# Side-chain replacements in a nanobody against a Gardnerella M23 family peptidase

Target, an M23 family peptidase from Gardnerella (possibly one domain of it): MLWPVKHVRILRPFDPPEKPWMAGHRGVDLEAKEGTKLFAPANGIISFAGVVAHKNVVSIKHGSITSTFEPAKTFLSVGESVKRGQLIGSVSRGSDHCDNSCVQWGLKKDKRHYEDPAIKASMRRIVWKPIK

Starting nanobody, numbered sequentially rather than by an antibody scheme: QVQLVESGGGLVQTGDSLRLSCAASGRTSSITAMGWFRQAPGKERELVAAIEWSDGSTYYADFAKGRFTISRDNAKNMLYLRMSSLKPEDTAVYYCAAQTKIYETFEEENFDYWGQGTQVTVSS

Co-folded model of the target and the binder:
Amino acid sequence: MLWPVKHVRILRPFDPPEKPWMAGHRGVDLEAKEGTKLFAPANGIISFAGVVAHKNVVSIKHGSITSTFEPAKTFLSVGESVKRGQLIGSVSRGSDHCDNSCVQWGLKKDKRHYEDPAIKASMRRIVWKPIK
Amino acid sequence: QVQLVESGGGLVQTGDSLRLSCAASGRTSSITAMGWFRQAPGKERELVAAIEWSDGSTYYADFAKGRFTISRDNAKNMLYLRMSSLKPEDTAVYYCAAQTKIYETFEEENFDYWGQGTQVTVSS
Repeated sequence: MLWPVKHVRILRPFDPPEKPWMAGHRGVDLEAKEGTKLFAPANGIISFAGVVAHKNVVSIKHGSITSTFEPAKTFLSVGESVKRGQLIGSVSRGSDHCDNSCVQWGLKKDKRHYEDPAIKASMRRIVWKPIK
Repeated sequence: QVQLVESGGGLVQTGDSLRLSCAASGRTSSITAMGWFRQAPGKERELVAAIEWSDGSTYYADFAKGRFTISRDNAKNMLYLRMSSLKPEDTAVYYCAAQTKIYETFEEENFDYWGQGTQVTVSS
């Protein structure tokens, strides 16, 4: 998978709860301001775009695993296909734990299982475009 | 869609120069970027150079810097690659490719349309 932001800085790492009902961190918090462009980490389908608990959330289904982004908005419709590295939207306002200075990226395998996004992110040589 | 046709390949000597051309047709208003890739025998296809279509910003692979120049003609929907100081290791099939969505990279999988390729052979 690719990182969903051009300039990667992890503010809060993945820290899964010992049990599903316990406290933890089920994704990574990436440094980002409102309007920071978001890109698809892998090929997939927009599976959700809306408000959850007063935050904008975007989800991409990558087969058996799902990316989630909060706070995030998309200009794409639910059901739309995306390619890895494609622009999908931007970071929105309403982060409740990083003072609007981050976006959380989660990887959900099933209802109770999350994976570390930092492990899945590609380490291969990449020809990045500059952020404008 | 978009169709891409390369021309200008051929057999040249070490130290020669060569200019490749790529004509874009079809829904060319959807083009956001274009690039040149190459594939040598037994090698993976690799980026040579790319150009953003809106502002003309250019990107080069390390082996191409100082020897190759990518350029465009937006009015004619033409992409060019001028290759100078050619070496035997530049022998490859050269492909024109286009992006038609906004992507964060110039990786091969982020190019939506491809030409058939033009052979460049550099002899000793």

Every structure and outcome here is a computed prediction, and no binding has been measured.

## Ile102Tyr + Thr105Val + Asp112Asn

In the nanobody's CDR3, Ile102 packs against target Leu87 and pairs with its backbone, Thr105 touches target Ile126 and Trp128, and Asp112 forms a salt bridge with target Lys83.

The candidate ranks far lower than the start, which remains the current lead. No reliable pose emerges, so the cause is open, although neutral asparagine cannot keep the salt bridge.

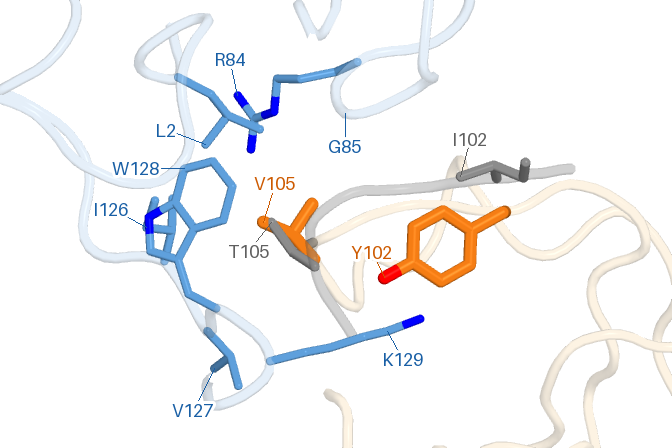
Thr105Val and Ile102Tyr with target Gly85, Ile126 and Trp128, with old side chains gray, new ones orange and target residues blue. These views use one predicted model apiece and draw its polar contacts as dashes; the text goes by what most predictions agree on, which may be fewer bonds.

## Tyr59Ser + Ile102Ala + Glu104Phe + Glu107Trp

Tyr59 in CDR2 has no steady contact, while Ile102 rests on target Leu87. Glu104 touches target Phe39, Gly85 and Trp128, and Glu107 hydrogen-bonds to the backbone of target Val127.

Predicted affinity is lower, and the placement is uncertain. Alanine may leave too little side chain against Leu87.

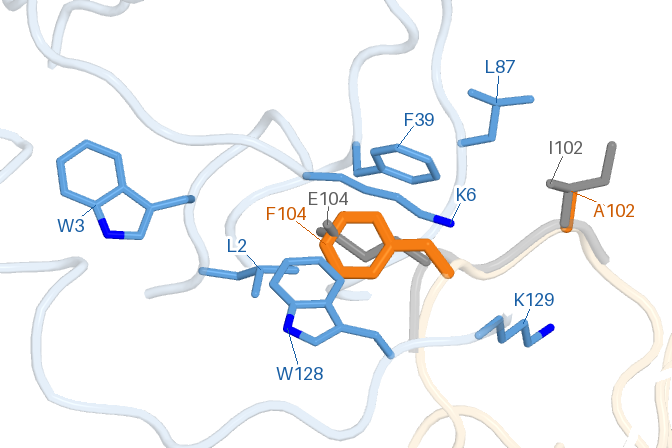
Glu104Phe and Ile102Ala with target Phe39, Leu87 and Trp128.

## Asp55Gly + Glu107Tyr + Asn110Gly

Asp55 in CDR2 pairs with target Lys132. Glu107 and Asn110 hydrogen-bond to the backbones of target Val127 and Arg84, respectively.

This combination ranks far lower and finds no convincing pose. The glycines remove polar contacts and may also loosen the loops.

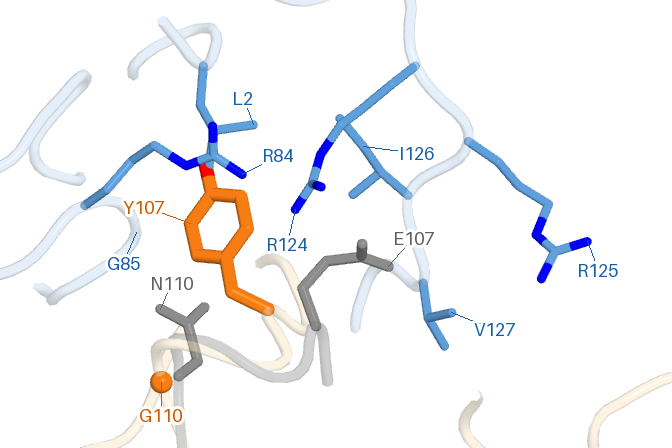
Glu107Tyr and Asn110Gly overlaid on the lead's pose, with target Arg84, Ile126 and Val127.

## Tyr103Ile + Glu104Asp + Thr105Gly

Tyr103 lies against target Lys83, Gly85 and Gln86. Glu104 makes backbone hydrogen bonds with target Gly85 and Lys129, and Thr105 touches target Ile126 and Trp128.

Predicted affinity falls sharply, with no dependable pose. Shrinking three consecutive side chains may strip too much packing from CDR3.

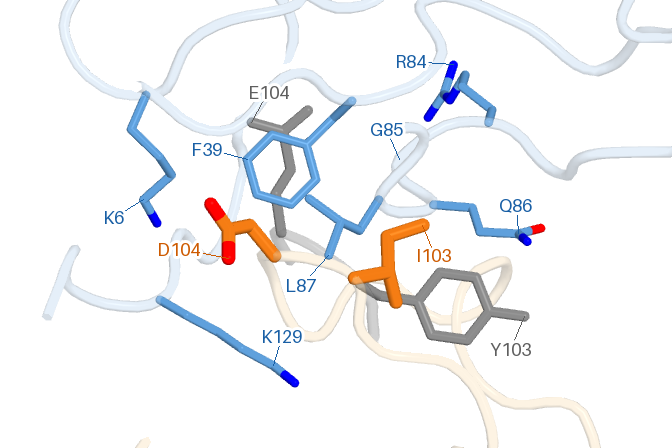
Glu104Asp and Tyr103Ile overlaid on the lead's pose, with target Phe39, Gly85 and Gln86.

## Asp55Asn + Tyr59Phe + Tyr103Leu + Asp112Gly

Asp55 and Asp112 pair with target Lys132 and Lys83, respectively. Tyr103 covers target Gly85 and Gln86, while Tyr59 lacks a steady partner.

The candidate ranks far lower and cannot be placed with confidence. Losing both salt bridges along with a flat ring could explain this.

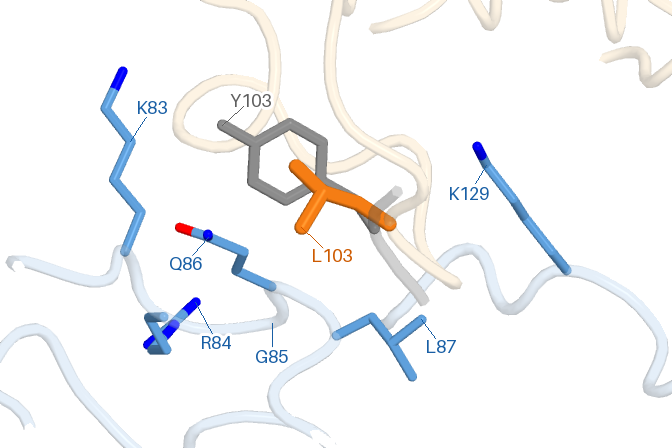
Tyr103Leu overlaid on the lead's pose, with target Lys83, Gly85 and Gln86.

## Asp55Gly + Phe106Leu + Asp112Glu

The same two aspartates change, along with Phe106, which packs against target Val127 and Lys129 and shares a backbone hydrogen bond with Val127.

The result is a much lower predicted affinity and an unresolved pose. Glycine gives up one salt bridge, and the longer glutamate may fit the other poorly.

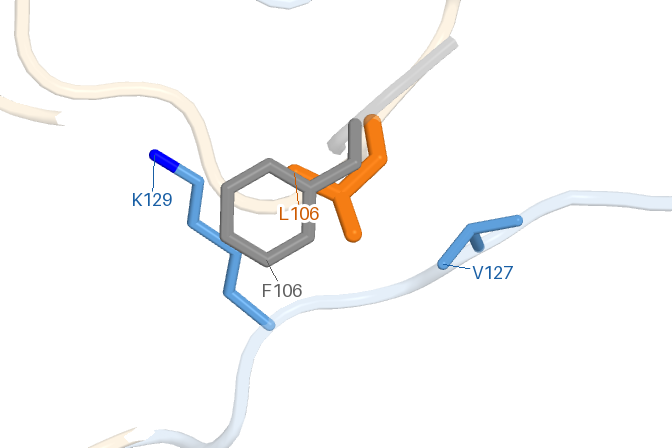
Phe106Leu overlaid on the lead's pose, with target Val127 and Lys129.

## Glu52Gln + Gln99Tyr + Tyr103Gln + Glu107Leu

Glu52 in CDR2 forms a salt bridge with target Lys129, to which Gln99 in CDR3 also hydrogen-bonds. Tyr103 lies over target Gln86, and Glu107 touches target Ile126.

This candidate ranks far lower, without a trustworthy pose. Altering both polar partners of Lys129 may contribute. The start is still the current lead.

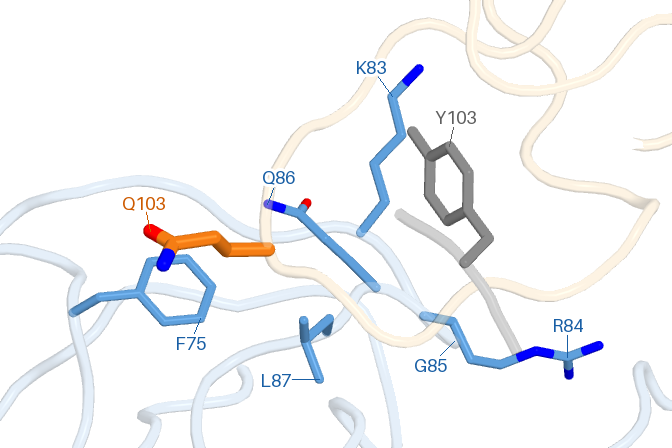
Tyr103Gln overlaid on the lead's pose, with target Lys83, Gly85 and Gln86.

## Ile51Arg + Glu104Tyr + Phe106Leu

Ile51 in CDR2 has no steady contact. Glu104 touches target Phe39, Gly85 and Trp128, while Phe106 rests on target Val127 and Lys129.

The candidate ranks higher and becomes the current lead, carrying all three replacements forward.

The pose shifts. Tyr104 packs against target Leu2, Lys6, Phe39, Gly85 and Val127, hydrogen-bonds to the backbone of Trp3, and pairs its own backbone with Gly85 and Trp128. Leu106 now pairs with the backbone of target Ile126 and packs against Ile126, Val127 and Trp128. The nanobody's Ala33, Ala50 and Glu52 gather around target Trp128, which Arg51 only grazes.

The salt bridges to target Lys129 and Lys132 disappear, so broader nonpolar packing probably outweighs them. No single replacement can take the credit: Phe106Leu also appeared in a candidate that ranked far lower.

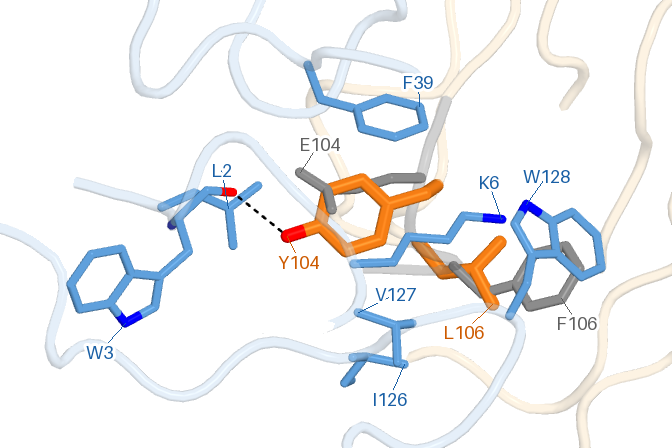
Glu104Tyr and Phe106Leu with target Lys6, Phe39, Ile126 and Trp128.

## Ala33Phe + Glu52Ile + Tyr104Pro

Ala33 in CDR1 and Glu52 both touch target Trp128. Tyr104 packs on target Phe39 and pairs with the backbone of Gly85.

Predicted affinity is far lower, and no pose is well supported. Proline has no backbone NH to donate, and phenylalanine may crowd the tryptophan.

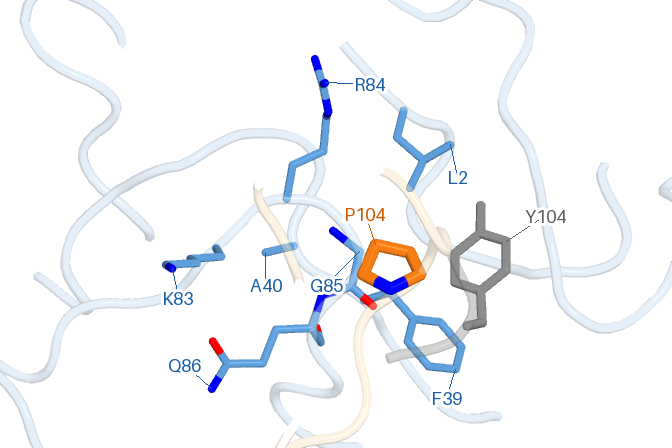
Tyr104Pro overlaid on the lead's pose, with target Leu2, Phe39 and Gly85.

## Ala50Met + Ser57Trp + Glu109Asn

In CDR2, Ala50 packs against target Trp128 and Ser57 brushes it. Glu109 hydrogen-bonds to target Asn43 and forms a salt bridge with Arg84.

These replacements rank far lower and leave the pose in doubt. Two larger side chains may fill the space that Trp128 needs, while asparagine forfeits the charge pair.

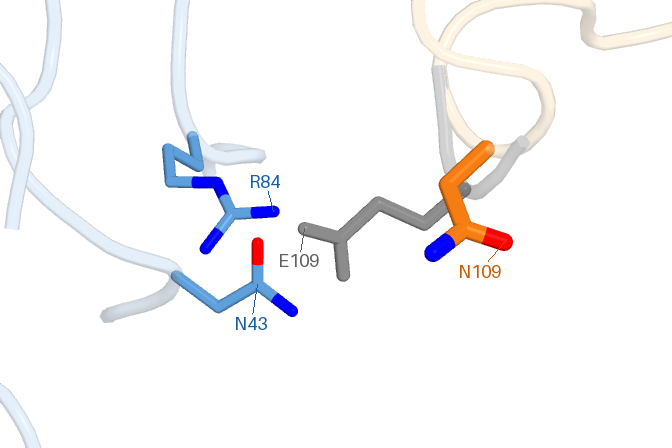
Glu109Asn with target Asn43 and Arg84.

## Arg51Ser + Ile102Val + Tyr104Phe + Asn110Ile

Arg51 grazes target Trp128, and Ile102 packs on target Leu87. Tyr104 and Asn110 hydrogen-bond to the backbones of target Trp3 and Arg84, respectively.

Predicted affinity drops steeply, with no clear placement. Phenylalanine and isoleucine cannot make side-chain hydrogen bonds, which may matter in this setting. The lead keeps Arg51, Tyr104 and Leu106.

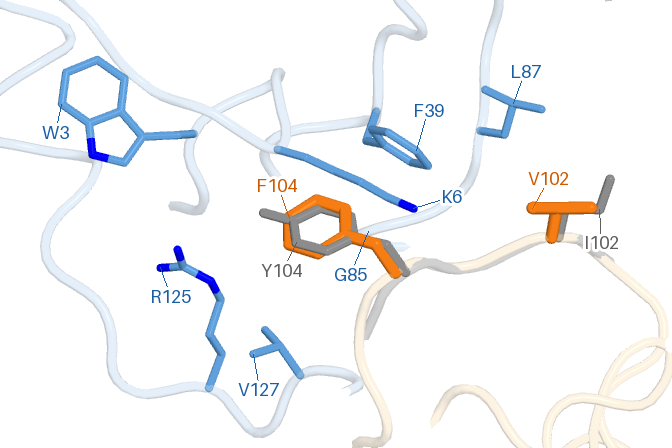
Tyr104Phe and Ile102Val with target Trp3, Phe39 and Leu87.

## Thr58Tyr + Tyr104Val + Thr105Asp + Leu106Ile

Thr58 in CDR2 only skims target Trp128, and Thr105 lies loosely near target Arg84 and Arg125 through Trp128. Tyr104 spans target Leu2, Lys6, Phe39, Gly85 and Val127. Leu106 packs along target Ile126 to Trp128.

Predicted affinity is higher. This becomes the current lead, with these four replacements and Arg51 carried forward.

Tyr58 pairs with the backbone of target Lys129 and packs against Lys129, Pro130 and Ile131. Val104 covers less surface but keeps target Lys6, Phe39 and Gly85, including the Gly85 backbone bond. Asp105 forms a salt bridge with target Arg84, and Ile106 preserves the leucine's contacts. Framework Leu47 now touches target Ile126, and Ser57 packs on target Trp128.

There are costs: Glu109 and Asn110 lose their bonds to target Arg84, Glu107 loses one to target Ile126, and framework Lys65 approaches the like-charged target Lys129. The extended CDR2 contact and new charge pair plausibly outweigh these, though neither is tested alone.

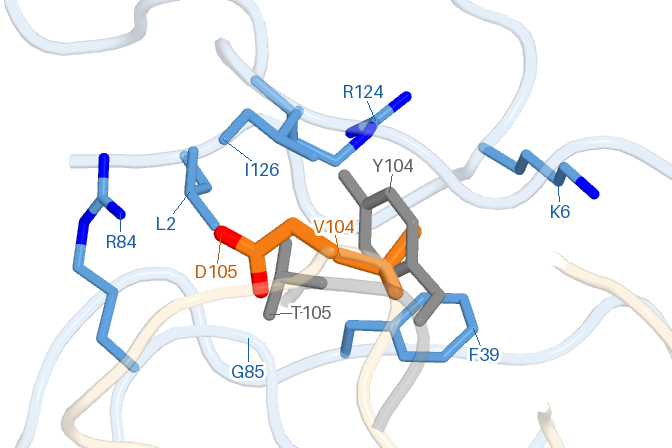
Tyr104Val and Thr105Asp with target Lys6, Phe39, Arg84 and Gly85.

## Tyr58Gln + Tyr59Phe + Tyr103Ile + Asp105Arg

Tyr58 covers target Lys129 to Ile131, Tyr59 touches target Ile126, and Tyr103 lies on target Lys83, Gly85 and Gln86. Asp105 pairs with target Arg84.

The candidate ranks far lower, and its pose is undetermined. Arginine would put a positive charge beside Arg84, so repulsion may compound the loss of two rings.

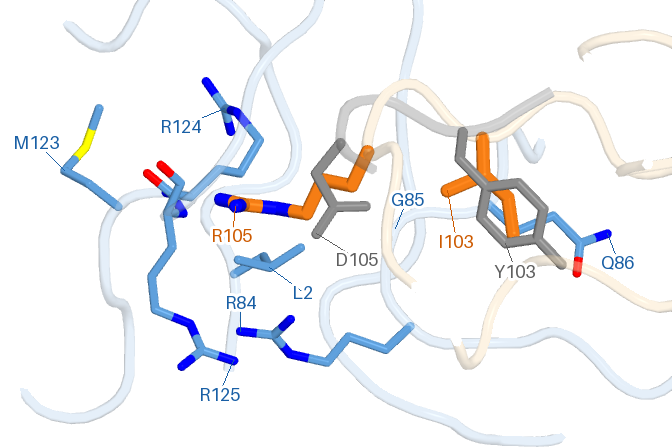
Tyr103Ile and Asp105Arg overlaid on the lead's pose, with target Arg84, Gly85 and Gln86.

## Arg51Ser + Tyr58Trp + Ile102Gly + Asp112Asn

Arg51 lightly touches target Trp128 and Ile131, while Tyr58 packs along target Lys129 to Ile131. Ile102 rests on target Leu87, and Asp112 pairs with target Lys83.

Predicted affinity is much lower. Trp58 keeps the Lys129 backbone bond and adds a hydrogen bond to the backbone of Pro130, but neither it nor Ser51 reaches Ile131. Gly102 retains backbone pairing without packing on Leu87. Both Asn112 and Tyr103 lose hold of target Lys83. Backbone bonds apparently cannot make up for the missing side-chain contacts.

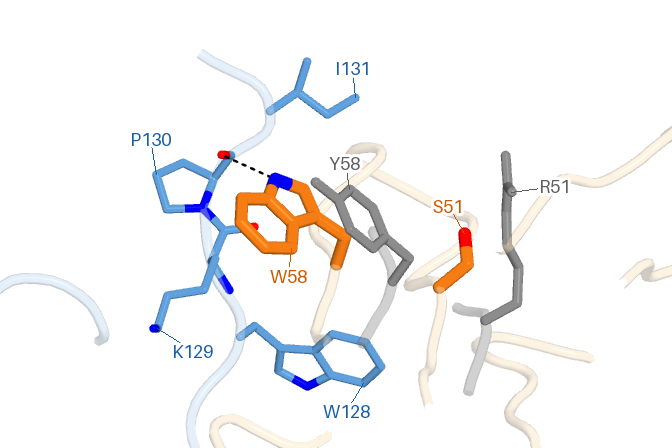
Tyr58Trp and Arg51Ser with target Trp128, Lys129, Pro130 and Ile131.

## Arg51Ile + Tyr58Thr + Val104Tyr + Ile106Val

Arg51 brushes target Trp128 and Ile131, and Tyr58 covers target Lys129 to Ile131. Val104 touches target Lys6, Phe39 and Gly85, while Ile106 runs along target Ile126 to Trp128.

This set ranks far lower. Ile51 just grazes Trp128, Thr58 keeps only its backbone bond, and Val106 packs on Trp128 alone, losing the Ile126 backbone bond. The nanobody's Leu47 and Ser57 also lose their packing. Tyr104 still contacts Lys6, Phe39 and Gly85 and belonged to an earlier lead, so thinner packing at positions 58 and 106 seems the likelier cause.

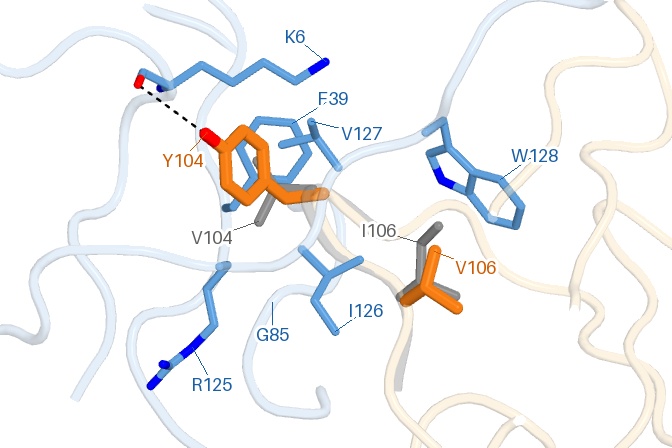
Val104Tyr and Ile106Val with target Lys6, Phe39, Ile126 and Trp128.

## Glu52Gly + Asn110Gly + Asp112Glu

Glu52 packs against target Trp128, Asn110 barely reaches target Arg84, and Asp112 pairs with target Lys83.

A far lower predicted affinity follows, with no credible pose. Gly52 may leave Trp128 less well enclosed, and two added glycines could make the loops too flexible.

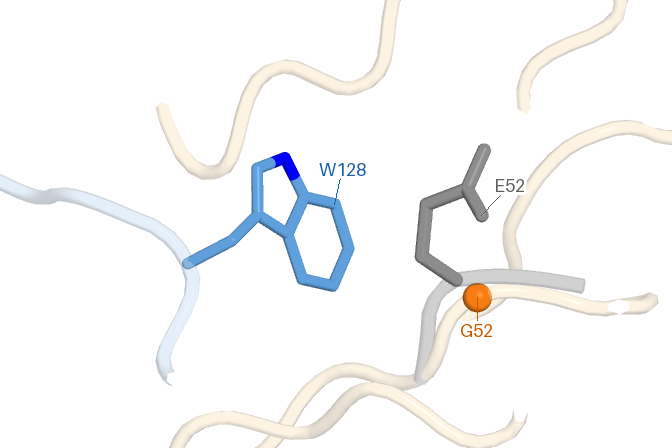
Glu52Gly overlaid on the lead's pose, with target Trp128.

## Arg51Ser + Tyr58Phe + Ile106Leu

Arg51 sits at the edge of target Trp128 and Ile131. Tyr58 and Ile106 pair with the backbones of target Lys129 and Ile126, respectively, and pack alongside them.

The candidate ranks lower, so the current lead stands.

The pose shifts toward the starting arrangement. Leu106 pairs with target Val127, Glu52 and Gln99 return to target Lys129, and Tyr59 touches Val127. Ser51 has no steady contact, and Phe58 only brushes target Pro130. Ala33 and Ala50 release target Trp128, and Leu47 leaves target Ile126. That lost packing probably explains the drop, but the contacts do not reveal what triggers the shift. Leu106 suited the other arrangement in an earlier lead.

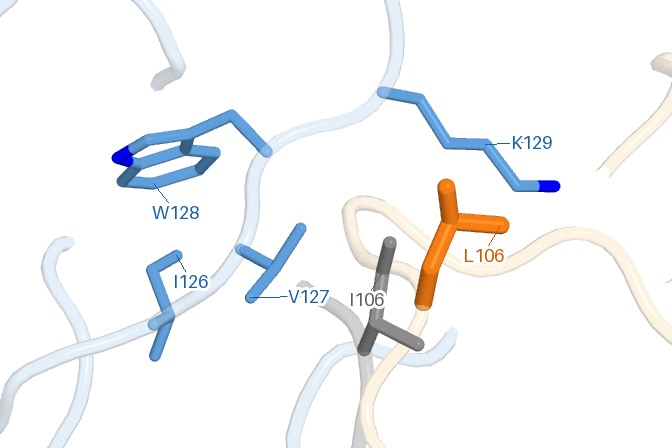
Ile106Leu with target Ile126, Val127, Trp128 and Lys129.

## Tyr58Leu + Tyr59Met + Tyr103Lys

Tyr58 covers target Lys129 to Ile131, Tyr59 touches target Ile126, and Tyr103 packs on target Lys83, Gly85 and Gln86.

Predicted affinity is far lower, and no pose can be trusted. Three broad rings are lost, and the new lysine may be repelled by Lys83.

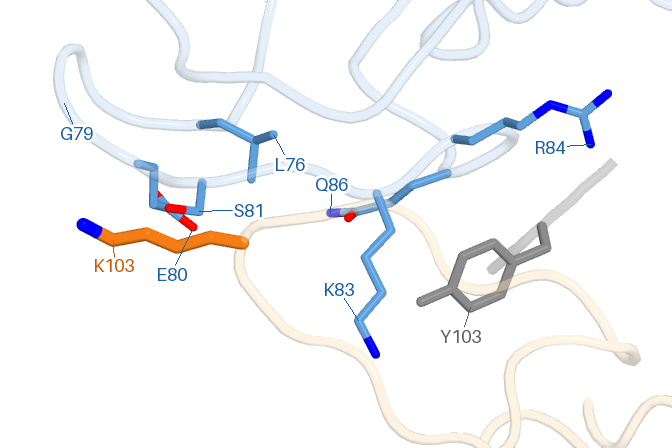
Tyr103Lys overlaid on the lead's pose, with target Lys83, Arg84 and Gln86.

## What the predictions favor against this target

The best design overall carries Ile51Arg + Thr58Tyr + Glu104Val + Thr105Asp + Phe106Ile. It ranks far higher than the start, with a moderately confident predicted interface.

Final nanobody: QVQLVESGGGLVQTGDSLRLSCAASGRTSSITAMGWFRQAPGKERELVAAREWSDGSYYYADFAKGRFTISRDNAKNMLYLRMSSLKPEDTAVYYCAAQTKIYVDIEEENFDYWGQGTQVTVSS

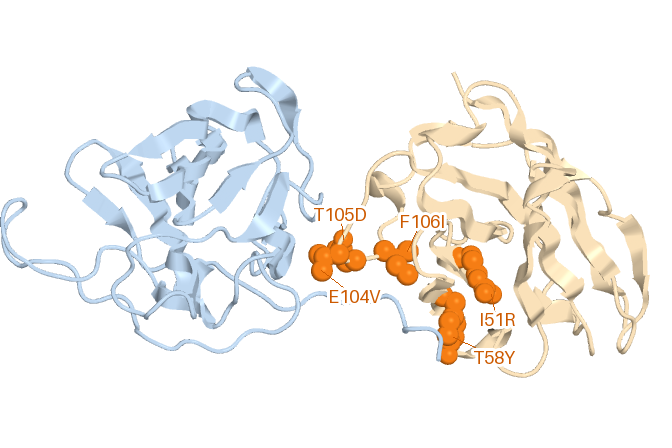
The whole final complex, with the target pale blue, the nanobody pale orange and side chains that differ from the start as orange spheres.

The predictions favor backbone pairing supported by side-chain packing along two target stretches, Lys83 to Leu87 and Arg125 to Ile131. Because replacements always come in groups, preferences at single positions remain inferences.

On the first stretch, they favor nonpolar Ile102 against target Leu87 and the ring of Tyr103 over target Lys83, Gly85 and Gln86. Position 104 accepts valine or tyrosine against target Lys6 and Phe39, depending on the other replacements, with its backbone bonded to target Gly85.

On the second, they favor isoleucine or leucine at position 106 and tyrosine at 58, with Leu47 and Tyr59 against target Ile126. Small Ala33, Ala50 and Ser57 appear to leave room for target Trp128, with Glu52 packed beside it. Arg51 makes little contact, and its role is unexplained.

Acidic side chains suit the basic surroundings: the nanobody's Asp105, Glu107 and Asp112 pair with target Arg84, Arg125 and Lys83, respectively.

The predictions disfavor candidates that put positive charge at 103 or 105, proline at 104, bulk around target Trp128, or glycine in place of a contacting side chain.